# Side-chain choices for an antibody Fv against an Imm8 family immunity protein

The target is an Imm8 family immunity protein from Paenibacillaceae: MMIVPVLKETHTFYEPEFEDDFCISVVADIGIQDSDGADQFYFSVISPIALKKLLEEDQIISGRGYLISSKFNLELVRAQISKMLTECIRPTWEEAAQAINRHLCWEYDNIQYETLDEALEKISEQK

The starting Fv is: VH: QVQLVQSGAEVKKPGASVKVSCKAFGYDFTRSYIHWVRQAPGQGLEWVGWIRISNGSTNYAQKFQGRVTMTRDTSISTAYMELSRLRSDDTAVYYCARQQLHHPFLNIWGQGTMVTVSS VL: DIQMTQSPSSVSASVGDRVTIACRASESVKIALNWYQQRPGKAPQLLIYAAKYLQSGVPSRFSGSGSGTDFTLTINSLQPEDFATYYCQQAYTDPWTFGGGTKLEIK

Co-folded model of the target and the binder:
């Protein structure tokens, strides 16, 4: 059967100091429906003002890992995440987590980089 | 699997420089900071500074200003810390550690690099 | 710079004991306080972030509390693998600073 990812909890570090100028770090605990446990997925809820400030520093920013909102409303954030998860139903947890990872930053992110085994082989060579 | 793998141990004389590498695996290197933290034998943890991988900006602890340089090469997902004008009290294990952008904690650490400075 | 003071500097305890480690900041760090565990010969590992949230995979016998300047780490029912050194660390402002550490030893 298919793995149905569900939002278990959200953790925030701060509450917004200003209604229209914020960037709030969120950790989402997402796991399998009717099972214990969750993996952590990182993202930020960012206001247009804070986004503009960030772009002044970096010039170009990938939109992945951001929800852009005019006001911080954690209930709406949770609803948006839950809606996204309906599109991430897959045959395995790893596949579901990879689908979620297109939007949020999975704690075990598997973007294509040199594997640990490949690096360890290079390190173990006598050179 | 998400990991940071550091270069091997170094033995240096006072006045020399050392450059430690930190290679990232299994995550988007450009969406992070790399922090450097050192630990002298039998002592606690001491923050050296950070580098923001996306743009290369850095911030160093005042103690290391003028002696430390942090760089990165995004094409090989590697961060570097170079410490110059080494002294015997720079003898320590040097760790790299990852902070995900906007999340103020160090959730992945390298294995550490022992740097020994002796006459 | 914000100075972090841990107490005690060392603790001797037995398996099954409850241990509390205190961390005090020289000025408010709000909730930007993290705890790390370092086993002998190993790199530190994140244990608790934002004063109270457990990192993925950390057993529920660990808990953190506090805000502002006063923070505690509590370990309920110590296990053999918990004998390590524990560091608090503020992430409120640069430079990030660590407490001096608390070494937890078996007795």
């Amino acid at each position: 059967m298919m793995i149905v990812p569900v939002l278990k909890e959200t953790h925030t570090f701060y509450e917004p100091e200003f209604e229209d100028d914020f960037c709030i770090s969120v950790v989402a605990d997402i796991g399998i429906q009717d099972s214990d446990g969750a993996d952590q997925f990182y993202f930020s809820v960012i206001s247009p003002i804070a986004l503009k400030k960030l772009l002044e520093e970096d010039q170009i920013i990938s939109g992945r890992g951001y929800l852009i909102s005019s006001k911080f409303n954690l209930e709406l954030v949770r609803a948006q995440i839950s809606k996204m998860l309906t599109e991430c139903i897959r045959p395995t947890w790893e596949e579901a987590a990879q689908a979620i990872n297109r939007h949020l930053c999975w704690e075990y992110d598997n973007i294509q980089y040199e594997t640990l085994d490949e690096a360890l082989e290079k390190i173990s060579e006598q050179k | 699997q998400v990991q940071l793998v550091q270069s091997g141990a170094e033995v240096k004389k006072p006045g020399a420089s050392v450059k430690v590498s930190c290679k990232a695996f299994g995550y988007d290197f450009t969406r992070s900071y790399i922090h450097w933290v050192r630990q002298a034998p039998g002592q606690g943890l001491e923050w050296v500074g950070w580098i923001r991988i996306s743009n290369g900006s850095t911030n160093y602890a005042q103690k290391f200003q003028g002696r430390v340089t942090m760089t990165r090469d995004t094409s090989i997902s590697t961060a570097y810390m170079e410490l110059s004008r080494l002294r015997s009290d720079d003898t320590a294990v040097y760790y790299c550690a990852r902070q995900q952008l906007h999340h103020p904690f160090l959730n992945i650490w390298g294995q550490g690099t022992m740097v020994t400075v002796s006459s | 710079d914000i100075q972090m003071t841990q107490s005690p500097s060392s603790v001797s305890a037995s398996v099954g004991d409850r241990v509390t480690i205190a961390c005090r900041a020289s000025e408010s760090v709000k909730i930007a306080l993290n705890w790390y565990q370092q086993r002998p010969g190993k790199a530190p590992q994140l244990l608790i972030y934002a004063a109270k949230y457990l990192q993925s995979g950390v057993p529920s016998r660990f808990s953190g509390s506090g805000s502002g300047t006063d923070f505690t780490l509590t370990i309920n029912s110590l296990q053999p693998e918990d004998f390590a050194t524990y560091y608090c660390q503020q992430a409120y402002t640069d430079p990030w600073t660590f407490g001096g550490g608390t070494k937890l030893e078996i007795k």

HC and LC mark the antibody's heavy and light chains, each numbered sequentially. All structures and effects here come from computation, and none from experiment.

The site centres on target strands carrying Ser25, Val27, Tyr42 and Phe43, which meet CDR-H3. Nearby, target Phe13 lies against the light chain. Target Glu57 and Asp58 form an acidic patch facing CDR-H2, while a loop containing target Glu107 and Asp109 runs past CDR-L2 and CDR-H1.

Each step is built on the incumbent, the best design so far, and compared with it.

## Step 1: HC Gly26→Tyr / LC Tyr53→Thr

By the model's reckoning, this variant binds about as well as the starting design, which remains the incumbent. HC Gly26 only grazes the target, whereas tyrosine rests against target Asn110 and Thr115 and hydrogen-bonds to the backbone of Glu114 and Leu116. LC Thr53 keeps the contact with target His11. The added contacts bring no evident net benefit.

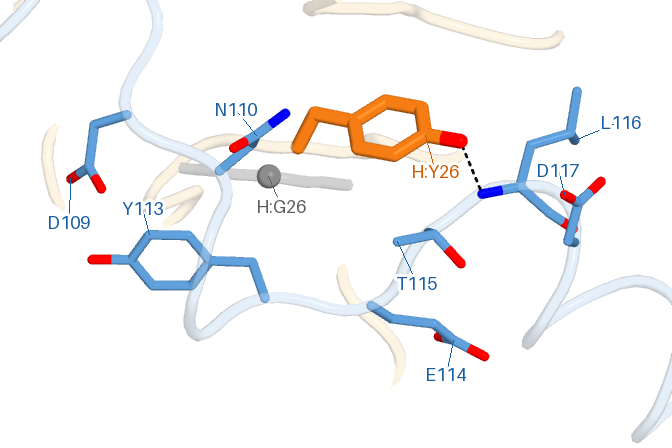
HC Gly26→Tyr, with the old residue gray, the new one orange, and target residues including Asn110, Glu114, Thr115 and Leu116 blue. Here and below, any dashes link polar atoms that lie close in one sampled model; the description keeps to bonds found in a majority of the models.

## Step 2: HC Tyr27→Leu / LC Ser56→Tyr

Introduced together, these substitutions have little predicted effect on binding and are not kept. HC position 27 loses its marginal contact with target Asp109 and Tyr113. LC Ser56 touches target Gln40 and hydrogen-bonds to Glu107; tyrosine instead meets Tyr108 and Tyr113 as the binding orientation shifts. Aromatic packing may offset the lost hydrogen bond.

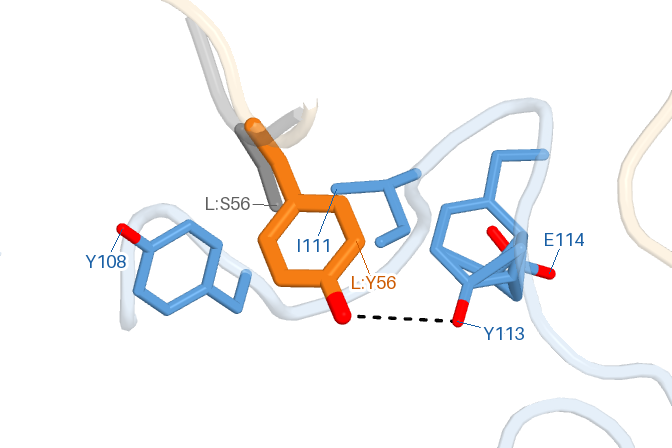
LC Ser56→Tyr near target Tyr108 and Tyr113, with the old binder laid onto the new pose.

## Step 3: HC His102→Ala / HC His103→Tyr

The calculations indicate that this pair strongly disfavors complex formation, so the incumbent stands. HC His102 sits against target Cys23, Leu54 and Tyr66, hydrogen-bonding to the last, while HC His103 bonds to the backbone of target Val26 and Phe43. The variant cannot be placed reliably. Alanine probably removes useful packing, though tyrosine may also fit poorly.

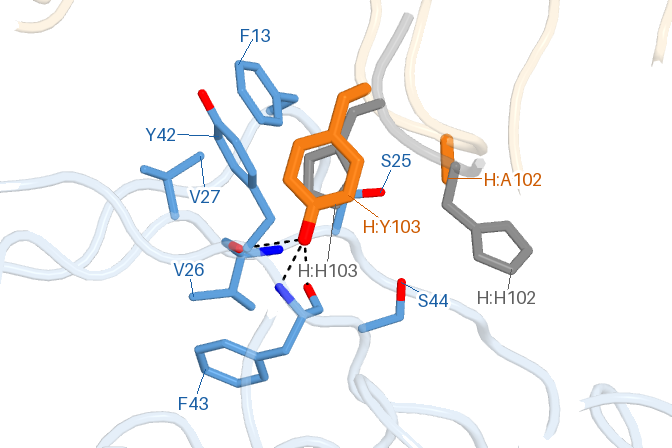
HC His102→Ala / HC His103→Tyr with target Ser25, Val26, Tyr42 and Phe43.

## Step 4: HC His103→Asp / HC Asn107→Asp

This variant is modelled as a much weaker binder and is dropped. Both original residues engage target Tyr42, HC His103 by packing and HC Asn107 by a hydrogen bond. No dependable structure emerges, but burying carboxylates against this uncharged surface would plausibly be costly.

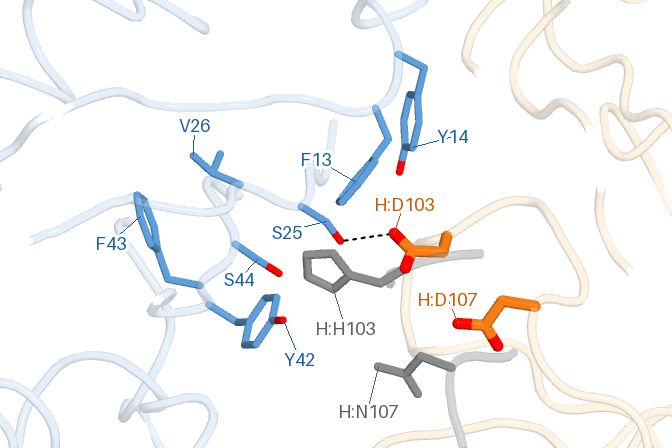
HC His103→Asp / HC Asn107→Asp with target Ser25, Tyr42 and Phe43.

## Step 5: HC Asp28→Ser / HC Arg52→Glu / HC Arg98→Lys

These substitutions are predicted to impair binding severely, leaving the incumbent in place. HC Arg52 forms salt bridges with target Glu57 and Asp58, so reversing its charge is the likeliest cause. However, HC Asp28 hydrogen-bonds to target Tyr113 and HC Arg98 brushes target Glu107. With the new geometry uncertain, either could contribute.

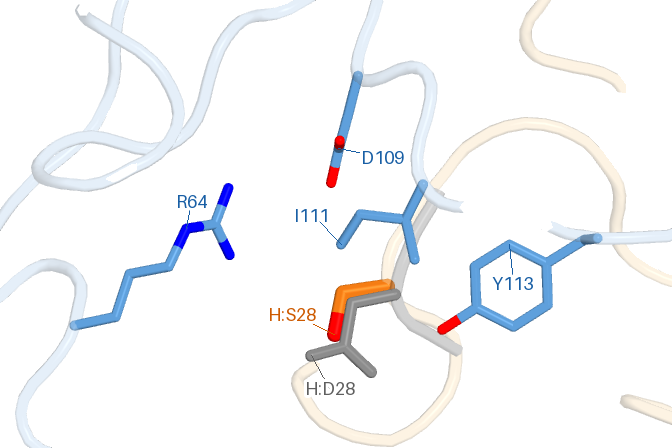
HC Asp28→Ser near target Arg64, Asp109 and Tyr113, with the variant laid onto the earlier design's pose.

## Step 6: HC Asn55→Asp / LC Ala32→Val / LC Ala50→Tyr

Complex formation is computed to be far less favorable with this trio, which is discarded. In the incumbent, HC Asn55 hydrogen-bonds to target Asp58, LC Ala32 skims target Tyr14, and LC Ala50 lies against target Phe13. Aspartate could repel Asp58 and tyrosine could crowd Phe13, but there is no trustworthy model to check either idea.

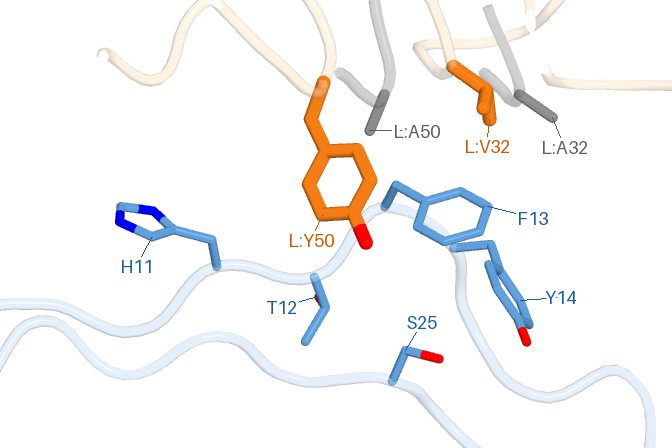
LC Ala32→Val / LC Ala50→Tyr beside target His11, Phe13 and Tyr14.

## Step 7: HC Asp28→Leu / HC His103→Trp

The model rates this variant a weaker binder than the incumbent, and it is set aside. Leucine's side chain cannot reproduce the hydrogen bond from HC Asp28 to target Tyr113. Tryptophan may be too bulky for the space among target Ser25, Tyr42 and Phe43, although its placement is unresolved.

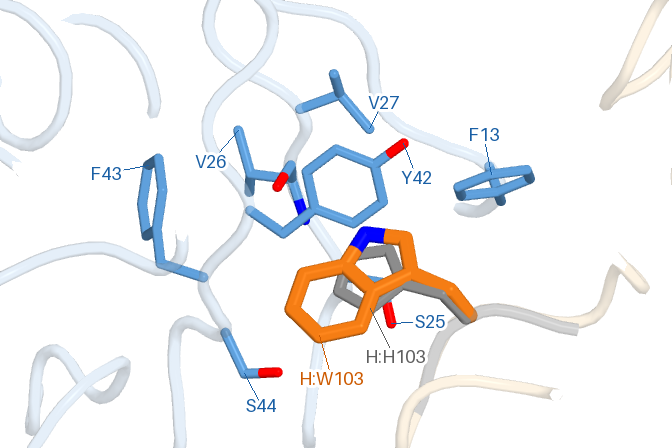
HC His103→Trp among target Ser25, Val27, Tyr42 and Phe43.

## Step 8: HC Arg31→Glu / LC Tyr49→Phe

In this binder, the pair leaves predicted binding essentially unchanged and is not carried forward. HC Glu31 removes a positive charge near target Arg64, but also the hydrogen bond to its backbone. LC Phe49 lacks the hydroxyl that bonded to target Gln40, and moves from Phe13 and Val27 to Tyr42. The Fv shifts, gaining a backbone bond to target Glu114 and losing the salt bridge to Glu57, so gains and losses may cancel.

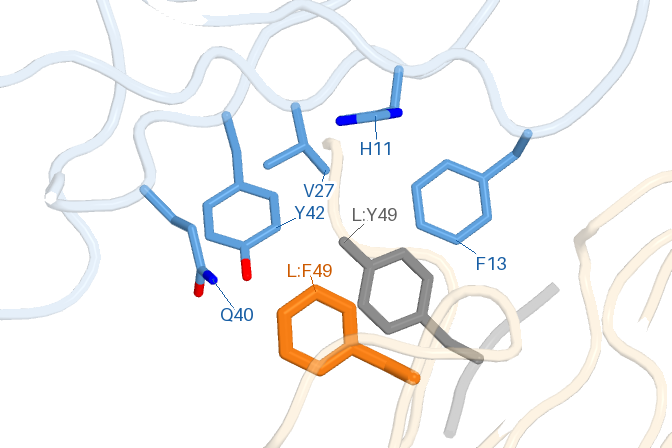
LC Tyr49→Phe with target Phe13, Val27, Gln40 and Tyr42.

## Step 9: HC Arg31→Lys / HC His103→Phe / LC Tyr53→Asn

The calculations find this set roughly neutral toward complex formation, so the starting design remains the incumbent. HC Lys31 preserves the bond to the backbone of target Arg64, and LC Asn53 still touches target His11. HC Phe103 gives up histidine's hydrogen bonds but extends its packing to target Phe13, Val26 and Val27, apparently a fair exchange.

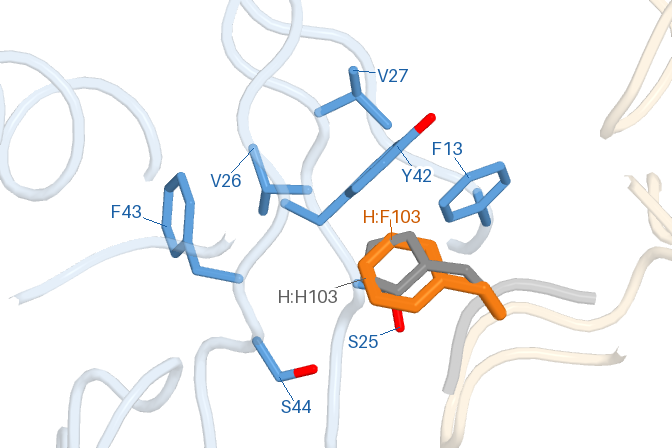
HC His103→Phe among target Phe13, Val26, Val27 and Tyr42.

## Step 10: LC Leu54→Gly / LC Ser56→Asp

By the model's estimate, this variant is a far weaker binder, and it goes no further. Its position on the target is uncertain, but aspartate would put a negative charge where LC Ser56 bonds to target Glu107. LC Leu54 hardly reaches target Gln40, so any harm from glycine may come from loosening CDR-L2.

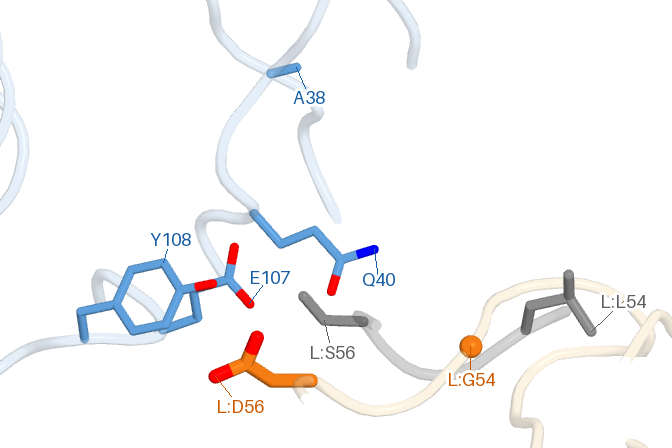
LC Leu54→Gly / LC Ser56→Asp near target Gln40, Glu107 and Tyr108.

## Step 11: HC Leu101→Arg / LC Ala32→Leu

Together, these substitutions improve predicted binding, and the variant becomes the incumbent. HC Leu101 only brushes target Tyr66, whereas arginine hydrogen-bonds to it and forms a salt bridge with Asp58. LC Leu32 settles against target Phe13 and Tyr14, where alanine scarcely reached Tyr14. Both longer side chains seem to suit their surroundings, one acidic and one aromatic, and their contributions cannot be separated.

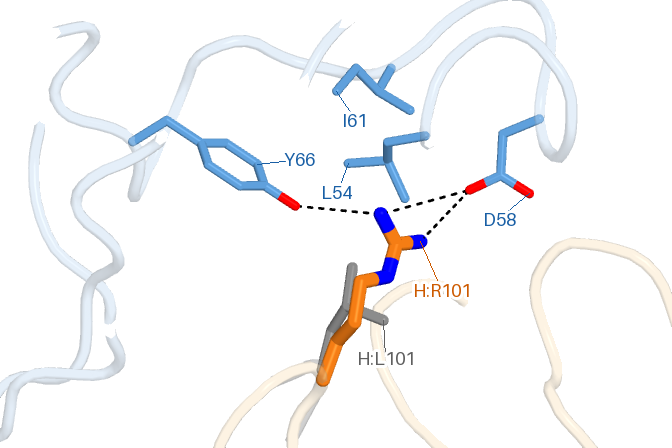
HC Leu101→Arg with target Leu54, Asp58, Ile61 and Tyr66.

## Step 12: HC Asp28→Lys / LC Tyr53→Asn / LC Gln55→Ser

This combination is calculated to disfavor the complex strongly, so the step 11 design stays. In that design, HC Asp28 has no persistent partner, LC Tyr53 touches target His11, and LC Gln55 grazes target Gln40. These modest contacts do not explain the drop, and the variant has no reliable structure. LC Asn53 is tolerated in step 9, which casts suspicion on the other two or on the combination.

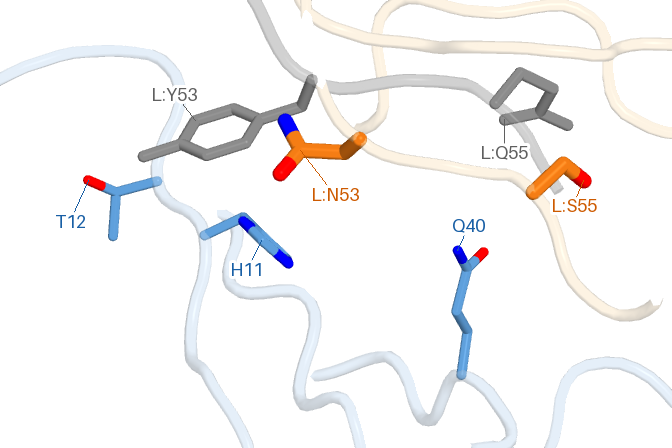
LC Tyr53→Asn / LC Gln55→Ser near target His11, Thr12 and Gln40.

## Step 13: HC Ser57→Lys / HC Gln100→Leu

The model makes this variant a much stronger binder, and both substitutions are carried forward. HC Leu100 lies against target Tyr42 as glutamine did, but a nonpolar side chain may suit the ring better. HC position 57 makes no lasting contact before or after, though lysine could attract the acidic target from a distance. Elsewhere, HC Tyr27 gains packing against target Asp109. The contacts change little for so large an effect.

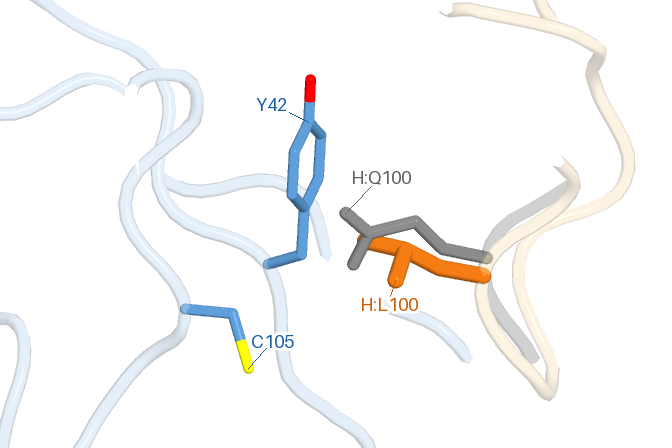
HC Gln100→Leu beside target Tyr42 and Cys105.

## Step 14: HC Tyr27→Asn / HC His103→Phe / HC Pro104→Phe

Added to the incumbent, these three are predicted to improve binding, and all are kept. HC Asn27 retains the packing against target Asp109 and adds hydrogen bonds, through its side chain to Asp109 and through its backbone to Arg64 and Asp109. HC Phe103 again trades hydrogen bonds for broader packing. HC Phe104 loses proline's contact with target Phe13 and only skims Tyr14.

The HC framework also gains contacts with target Asn110, Ile111 and Gln112, while HC Phe105 loses target Phe13 and Val27. The bonds around HC Asn27 are a plausible source of the gain, but no variant isolates them.

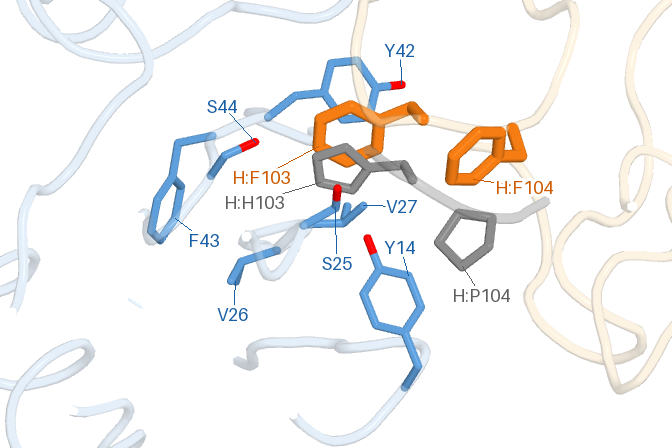
HC His103→Phe / HC Pro104→Phe with target Tyr14, Val27, Tyr42 and Phe43.

## The resulting design

The step 14 variant ranks best overall, with predicted binding far better than the start. It carries HC Tyr27→Asn / HC Ser57→Lys / HC Gln100→Leu / HC Leu101→Arg / HC His103→Phe / HC Pro104→Phe / LC Ala32→Leu.

Its sequence is: VH: QVQLVQSGAEVKKPGASVKVSCKAFGNDFTRSYIHWVRQAPGQGLEWVGWIRISNGKTNYAQKFQGRVTMTRDTSISTAYMELSRLRSDDTAVYYCARQLRHFFFLNIWGQGTMVTVSS VL: DIQMTQSPSSVSASVGDRVTIACRASESVKILLNWYQQRPGKAPQLLIYAAKYLQSGVPSRFSGSGSGTDFTLTINSLQPEDFATYYCQQAYTDPWTFGGGTKLEIK

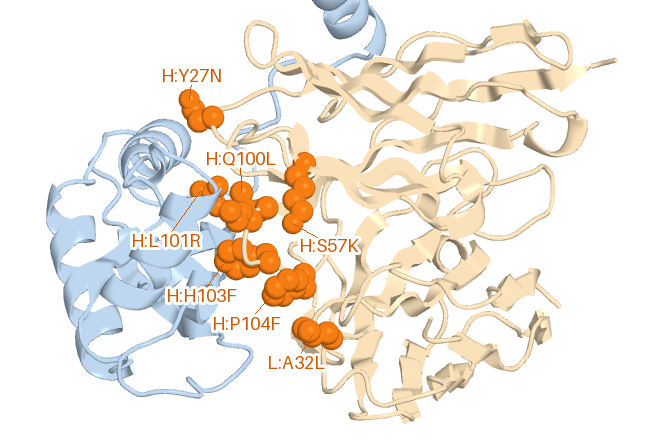
The whole final complex, with the target pale blue, the binder pale orange, and side chains that differ from the start as orange spheres.

## What this target wants

The predictions favor a CDR-H3 that covers the target's strands, with leucine at HC 100 against target Tyr42, histidine at HC 102 beside target Tyr66, and histidine or phenylalanine at HC 103. Around target Asp58, they favor arginines at HC 52 and 101 with neutral hydrogen-bonding neighbors. At the edges, the best model uses HC Asn27 against target Asp109, LC Ser56 against target Glu107, and LC Tyr49 with a small LC Ala50 against target Phe13.

They argue against acidic residues at HC 52, 55 and 103 or LC 56, alanine at HC 102, rings larger than phenylalanine at HC 103, and bulk at LC 50. Each of those appears only alongside other substitutions, so treat them as inferred risks.